Designing a nanobody against a cyclophilin-like protein

The target was a cyclophilin-like domain-containing protein from Pseudomonadota.

Target sequence: MPIPIQITAGQTVLNAVLNDTTTARALAARLPMTVEGQRAEFDYCCIARTALETNPAELQDGWTNGDLLYGGGWFAILFAGQEQSKSYRDQMIVGHLEKGELARVRALGANESFTLSLR

Starting nanobody, numbered sequentially along the chain: QVQLVESGGRLVQTGGSLRLSCAASGDTSSISIVGWFRQAPGKEREFVAAIRLSLDKMYYADSVAGRFTISRDNAKNTVALQMNSLKPEDTAIYYCAAWTPKSPPGQFRYWGQGTQVTVSS

Computed backbone of the complex, before any changes:
Amino acid sequence: MPIPIQITAGQTVLNAVLNDTTTARALAARLPMTVEGQRAEFDYCCIARTALETNPAELQDGWTNGDLLYGGGWFAILFAGQEQSKSYRDQMIVGHLEKGELARVRALGANESFTLSLR
Amino acid sequence: QVQLVESGGRLVQTGGSLRLSCAASGDTSSISIVGWFRQAPGKEREFVAAIRLSLDKMYYADSVAGRFTISRDNAKNTVALQMNSLKPEDTAIYYCAAWTPKSPPGQFRYWGQGTQVTVSS
């Protein structure tokens, strides 16, 4: 079952859903959490202090813009680069922004504090 | 290009302390985050600590919080990891890593060669 969440950055509240992967369920169990994101070319990269259980069968190559990633020491909001993304192997995609939220995340600043919470 | 060189890894007894250093050279102006990762034999590489340089903000894995301290020496262009109350579980190769805005999603762009820390019982 998808798990509805909100990602709050200042006055901006983004709706998203976590998927049914092992890692996504583990992430949901730890909400609410706040992560500090720095904007990069394709994503906001946020240091993730806690390693979460990963099922290797649920890893995928690449992403779709709007995907949420958790792994390798990062939580990431992927807002660009899907066309080039297949060369990025073994990504743990844990969720996706709801329709219309992608443009709103692209409008955010260079440094953002994101609070993830169950909705 | 950025080169990262770790130093300070050695054999220590349980309960001991050790200080690792990471020296950065090359085109370092774009580095925004420096992190420490570790990899024990047969295990996945895991996050240990990081510092966001512009904000002087530090992050620690739960397993090391309260025992390890990451710090920065701007004059020497180095980042250090002070490791106290060491346990055998801390035995690993420790890697310094640097993140820039051009880093691939979910990855640090530059990595050092690693320095071995061994904690004996």

All structures and binding outcomes here were computed rather than measured.

Round 1. The binder received tryptophan in place of Tyr59, a CDR2 residue that packed against the target's Glu36 and Ile47. Predicted binding stayed about the same, and the starting design was kept. The tryptophan preserved those contacts and reached the target's Arg49, while binder Ile33 lost touch with target Trp74. The site apparently accepted either aromatic ring.

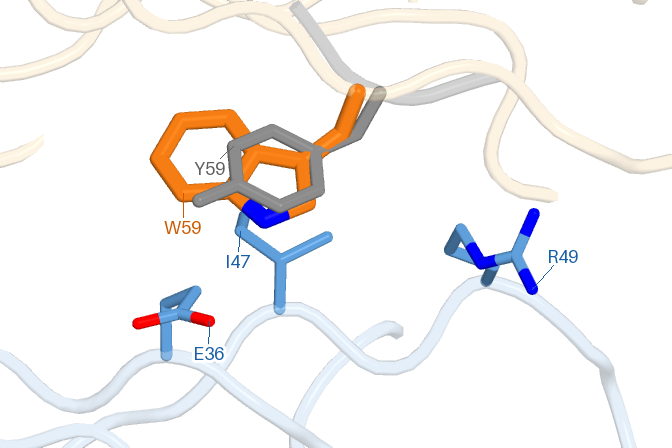
Tryptophan in place of Tyr59 beside target Glu36, Ile47 and Arg49, with the old side chain gray, the new one orange and target residues blue. The close-ups each come from a single predicted structure, whose polar contacts are dashed; the text follows the consensus of the predictions, so the two can differ.

Round 2. Tyrosine went in place of binder Lys57 in CDR2, and arginine in place of Pro101 in CDR3. The lysine had formed a salt bridge with target Glu36, and the proline a backbone-to-backbone hydrogen bond with target Glu41. The modelled interface deteriorated sharply, and the pair was dropped. Tyr57 found no lasting contact, and Arg101 bonded to the backbone of target Arg39 instead. Losing the charge pair was a plausible cost, though the effects of the substitutions could not be separated.

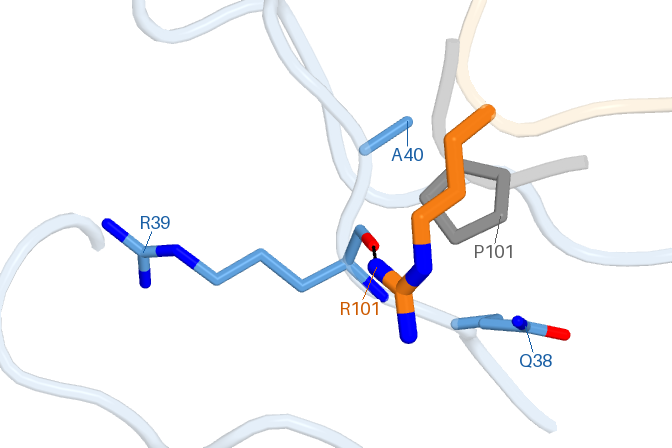
Arginine in place of Pro101, with target Gln38, Arg39 and Ala40.

Round 3. Arginine in place of binder Pro101, the backbone partner of target Glu41, came with leucine in place of Pro104, which rested on target Tyr88. Together they were predicted to diminish binding and were not kept. Leu104 still met Tyr88, but Arg101 only grazed target Arg39, Ala40 and Glu41. Proline restricts the backbone, so removing two may have loosened CDR3.

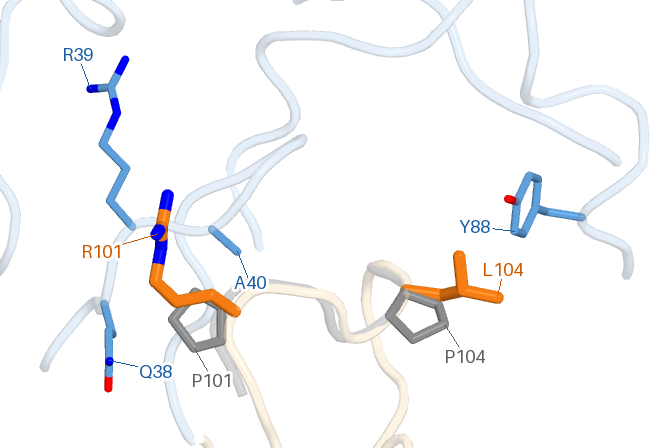
Arginine in place of Pro101 and leucine in place of Pro104, with target Gln38, Arg39, Ala40 and Tyr88.

Round 4. The binder took valine in place of Tyr59, which lay against target Glu36 and Ile47, and arginine in place of Pro101, which bonded to the backbone of target Glu41. Expected affinity fell, so the starting design remained. Val59 touched target Ile47 and Arg49 but no longer Glu36, and Arg101 merely brushed the stretch from target Gln38 to Glu41. Either the lost ring or a positive charge near Arg39 could have been responsible.

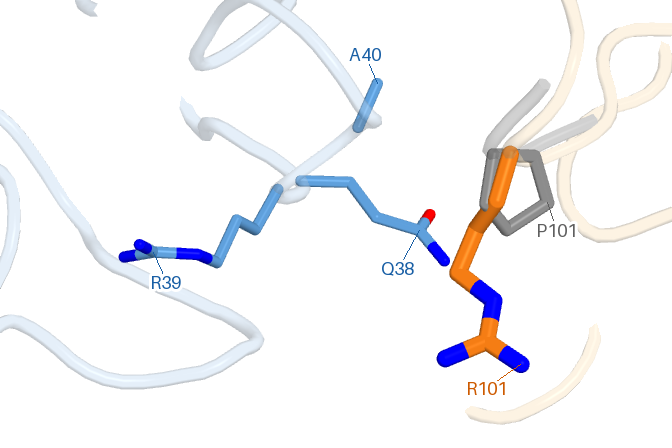
Arginine in place of Pro101, shown near target Gln38, Arg39 and Ala40.

Round 5. Aspartate was tried in place of binder Ser32, a CDR1 residue hydrogen-bonded to target Gln38. The modelled interface was about as good as before, and the serine stayed. Asp32 hardly touched Gln38, and binder Pro101 lost its bond to target Glu41, while binder Arg52 gave up its bond to target Asn111 and packed against Gln38. These polar contacts seemed to be exchangeable at little cost.

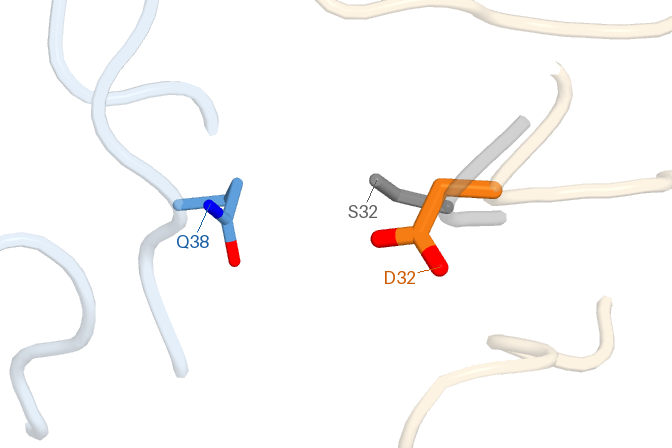
Aspartate in place of Ser32, with target Gln38.

Round 6. The substitution was tryptophan in place of binder Phe108, a CDR3 residue packed against target Trp74. It was predicted to boost binding, and this became the best design so far. Trp108 kept the aromatic contact and added a hydrogen bond to the backbone of target Gly72, while the backbone of binder Gln107 bonded to Trp74. The indole probably suited this spot because it offered both a broad ring and an NH donor, which phenylalanine lacks.

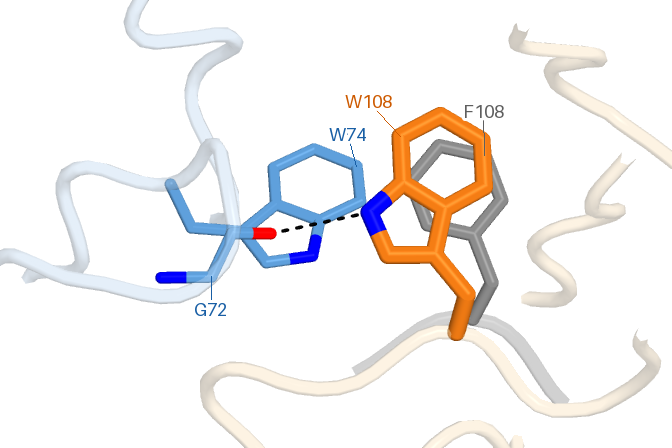
Tryptophan in place of Phe108, with target Gly72 and Trp74.

Round 7. On the Trp108 design, glycine went in place of Pro101 and asparagine in place of Gln107. The old residues had bonded through their backbones to target Glu41 and Trp74, respectively. The pair was expected to reduce affinity greatly and was discarded. Asn107 retained its bond, whereas Gly101 only skimmed target Ala40 and Glu41. Glycine may have made the loop too flexible, but asparagine could also have altered its preferred shape.

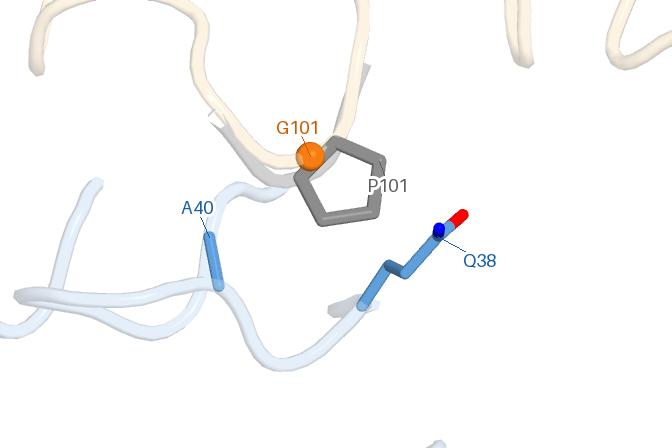
Glycine in place of Pro101, with target Gln38 and Ala40.

Round 8. Valine was put in place of binder Ala50, a CDR2 residue in faint contact with target Ile47. The modelled interface deteriorated, and alanine was retained. Val50 did pack against Ile47, but binder Ile33 lost its own contact there, and the salt bridge from binder Lys57 to target Glu36 disappeared. The extra bulk seemed to displace useful neighbors.

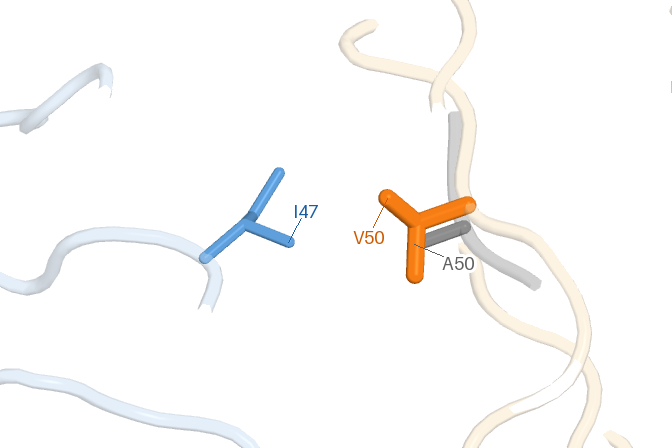
Valine in place of Ala50, with target Ile47.

Round 9. The binder received asparagine in place of Gly106, a CDR3 residue that lightly touched target Asp43, Leu69, Gly71, Gly72 and Trp74. This was predicted to diminish binding and was set aside. Asn106 packed against Leu69, but the hydrogen bonds from binder Gln107 to Trp74 and from binder Trp108 to Gly72 were lost. Fitting a polar side chain of this size probably shifted the adjoining part of the loop.

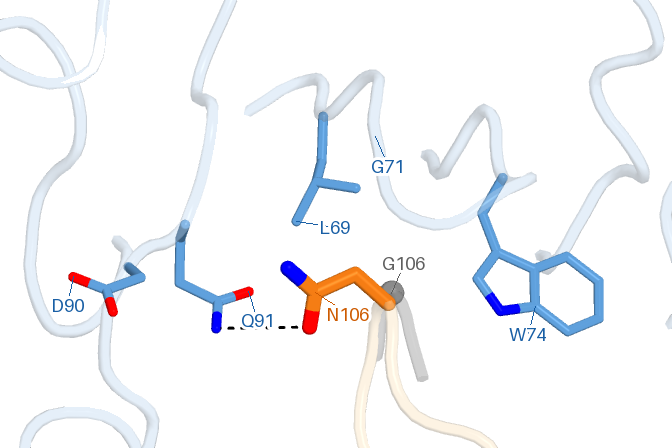
Asparagine in place of Gly106, with target Leu69, Gly71, Trp74, Asp90 and Gln91.

Round 10. Isoleucine went in place of binder Pro105, the CDR3 residue nestled against target Phe42, Asp43, Trp63 and Leu78. Expected affinity dropped steeply, so proline stayed. Ile105 kept all those partners and added target Tyr88, although binder Gln107 lost its bond to target Trp74. The contacts did little to explain so large a loss, which suggested that proline's shape or backbone constraint mattered.

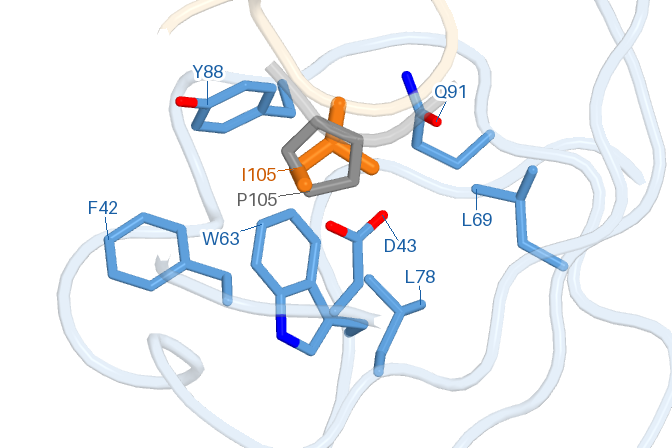
Isoleucine in place of Pro105, with target Phe42, Asp43, Trp63, Leu69, Leu78, Tyr88 and Gln91.

Round 11. Serine was tried in place of the same binder Pro105, in its largely hydrophobic setting of target Phe42, Asp43, Trp63 and Leu78. The modelled interface deteriorated severely, and the substitution was rejected. Ser105 hydrogen-bonded to Asp43 and touched Trp63 but no longer packed against Phe42 or Leu78. A polar bond apparently could not compensate for the missing ring, which neither a small polar nor a larger hydrophobic residue had been able to replace.

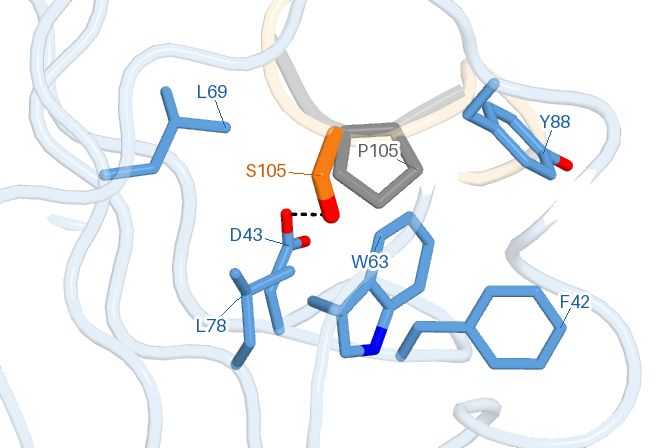
Serine in place of Pro105, with target Phe42, Asp43, Trp63, Leu69, Leu78 and Tyr88.

Round 12. The binder took methionine in place of Pro104, which lay on target Tyr88, and arginine in place of Pro105, which met target Phe42, Asp43, Trp63 and Leu78. The combination was predicted to diminish binding greatly and was not carried forward. Met104 stayed on Tyr88, while Arg105 left Phe42 and Asp43, reached target Leu69 and Tyr88, and bonded to target Gln91. Binder Pro101, Gln107 and Trp108 all lost their hydrogen bonds to the target. That pattern suggested a disturbed loop, though the share of Met104 was unknown.

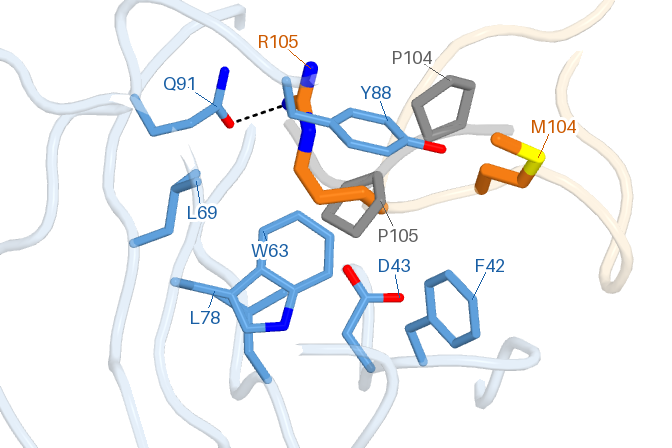
Methionine in place of Pro104 and arginine in place of Pro105, with target Phe42, Asp43, Trp63, Leu69, Leu78, Tyr88 and Gln91.

Round 13. Alanine went in place of binder Gln107, whose backbone bonded to target Trp74. Expected affinity was essentially unchanged, and the best design so far kept its glutamine. Ala107 made the same bond, and binder Phe37 in the framework gained contact with target Gly73. The glutamine side chain seemed to contribute little directly.

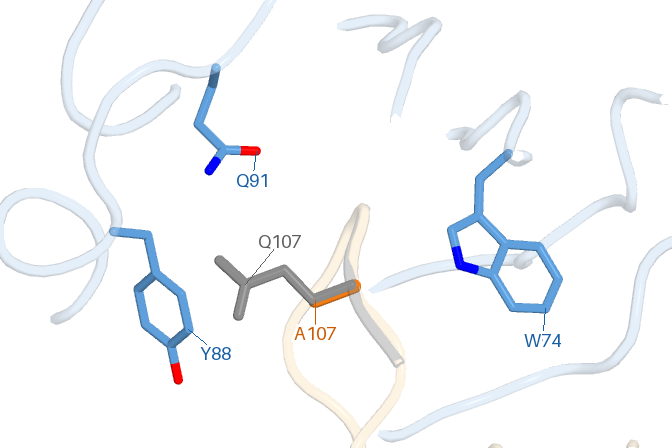
Alanine in place of Gln107, with target Trp74, Tyr88 and Gln91.

Round 14. Arginine was put in place of binder Lys102, a CDR3 residue that just brushed target Glu41. The modelled interface held level, and lysine was kept. Arg102 made no persistent contact with the target. Despite the nearby acid, neither basic residue formed a salt bridge, which probably explained why the exchange mattered so little.

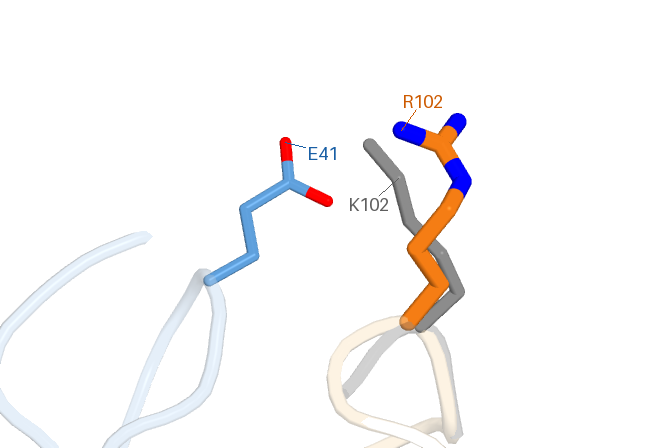
Arginine in place of Lys102, with target Glu41.

Round 15. The binder received glutamine in place of Arg52, which in CDR2 bonded to target Asn111, and isoleucine in place of Gly106, which lay loosely near target Asp43, Leu69 and Trp74. The pair was expected to reduce affinity and was dropped. Gln52 bonded to target Gln38, while Ile106 packed against target Leu69 and Gln91 and made a backbone bond to Trp74. Elsewhere, binder Tyr60, Pro101 and Gln107 lost their backbone bonds to target Arg49, Glu41 and Trp74, respectively. Crowding at position 106 would fit the asparagine result, but the loss of Arg52 may also have counted.

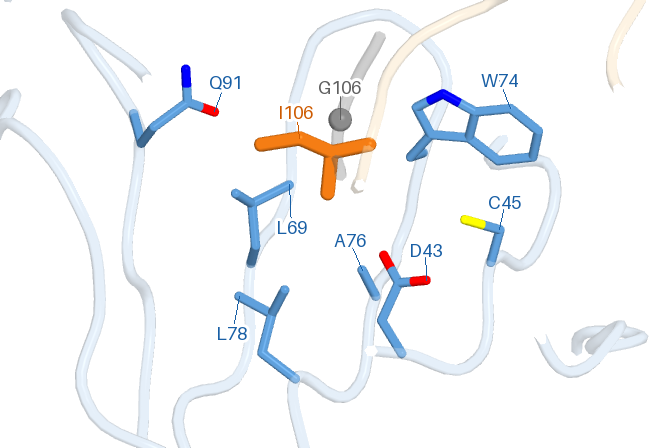
Isoleucine in place of Gly106, with target Asp43, Cys45, Leu69, Trp74, Ala76, Leu78 and Gln91.

Round 16. Isoleucine was tried in place of binder Tyr59, which packed against target Glu36 and Ile47. Predicted binding diminished, and tyrosine remained. Like valine earlier, Ile59 touched target Ile47 and Arg49 but missed Glu36, and binder Trp108 also lost its bond to target Gly72. Since tryptophan had been tolerated, the position seemed to need an aromatic ring broad enough to span Glu36 and Ile47.

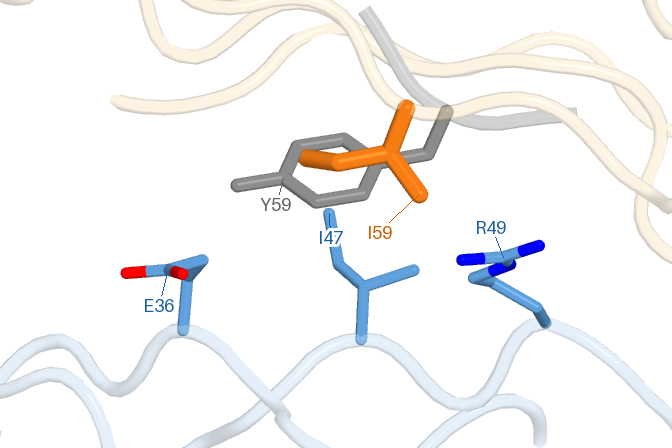
Isoleucine in place of Tyr59, with target Glu36, Ile47 and Arg49.

Round 17. Valine went in place of binder Pro101, the backbone partner of target Glu41, and alanine in place of Gly106, which lightly touched target Asp43, Leu69 and Trp74, among others. The modelled interface improved, and both substitutions joined Trp108 in the best design so far. Ala106 packed against Leu69 and Trp74 and formed a backbone hydrogen bond with Asp43. Val101 only grazed the target, so the Glu41 bond was evidently dispensable. Binder Pro105 traded target Asp43 and Leu78 for Tyr88, and binder Gln107 lost its bond to Trp74. A methyl group plausibly filled a space too tight for asparagine or isoleucine, although neither substitution was tested alone.

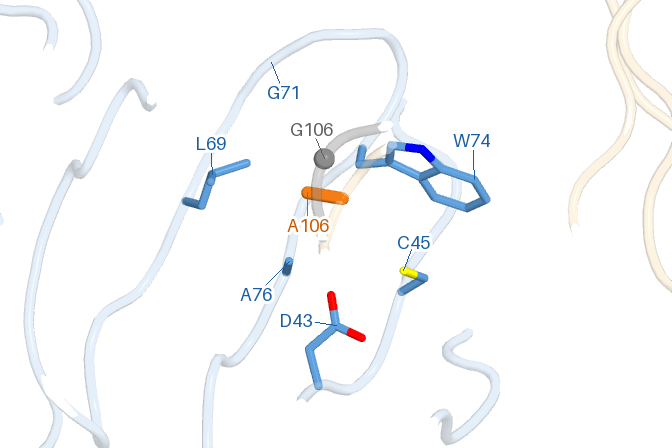
Alanine in place of Gly106, with target Asp43, Cys45, Leu69, Gly71, Trp74 and Ala76.

Round 18. On that design, aspartate went in place of Ser32, by then only brushing target Gln38, and asparagine in place of Gln107, which grazed target Trp74, Tyr88 and Gln91. The pair was expected to reduce affinity sharply and was discarded. Both new residues remained at the fringe of the interface, so the contacts did not explain the loss. Asp32 had been neutral in the starting design, whereas Asn107 had now appeared in two large declines, making it the likelier but unproven cause.

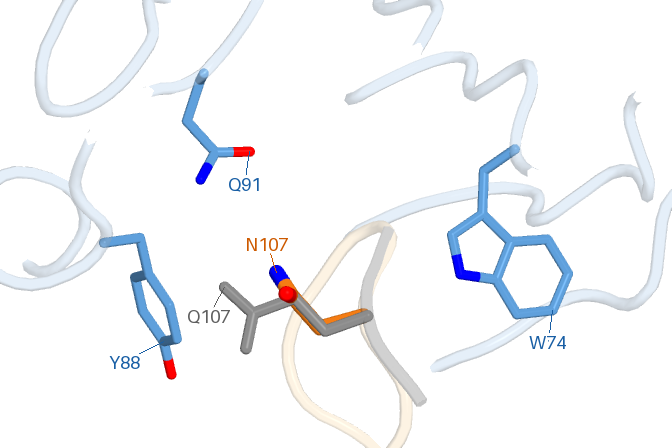
Asparagine in place of Gln107, with target Trp74, Tyr88 and Gln91.

The best design overall came from round 17, with valine in place of Pro101, alanine in place of Gly106 and tryptophan in place of Phe108. It was predicted to bind far better than the starting nanobody, and its interface was modelled with confidence.

Final sequence: QVQLVESGGRLVQTGGSLRLSCAASGDTSSISIVGWFRQAPGKEREFVAAIRLSLDKMYYADSVAGRFTISRDNAKNTVALQMNSLKPEDTAIYYCAAWTVKSPPAQWRYWGQGTQVTVSS

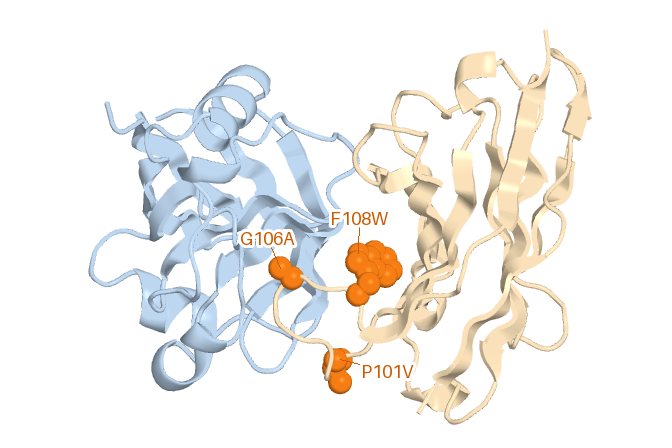
The whole final complex, with the target pale blue, the binder pale orange and the side chains that differ from the start as orange spheres.

For this target, the predictions favored a CDR3 that fitted closely around the target's aromatic residues. Binder position 105 needed proline, which lay against target Phe42, Trp63 and Tyr88. Position 108 did better with tryptophan, packing on target Trp74 and bonding to the backbone of Gly72. Position 106 suited a small residue, with alanine against target Leu69 and Trp74 favored in combination with binder Val101. Binder Trp99, never varied, covered target Gln38, Ala40, Cys45 and Trp74.

Around target Ile47, the predictions favored an aromatic residue at binder position 59 and a small one at 50, alongside binder Ile33 and Phe47. The best design also kept salt bridges from binder Lys57 to target Glu36 and from binder Asp62 to target Arg49, as well as hydrogen bonds from binder Arg52 to target Gln38 and Asn111.

In the binder, the predictions argued against replacing Pro105, adding bulk at 50, going much beyond alanine at 106, or using a branched aliphatic residue at 59. Arginine or glycine at 101 and asparagine at 107 were also suspect, although they appeared only in pairs. An added contact was often a poor bargain when it disturbed those around it.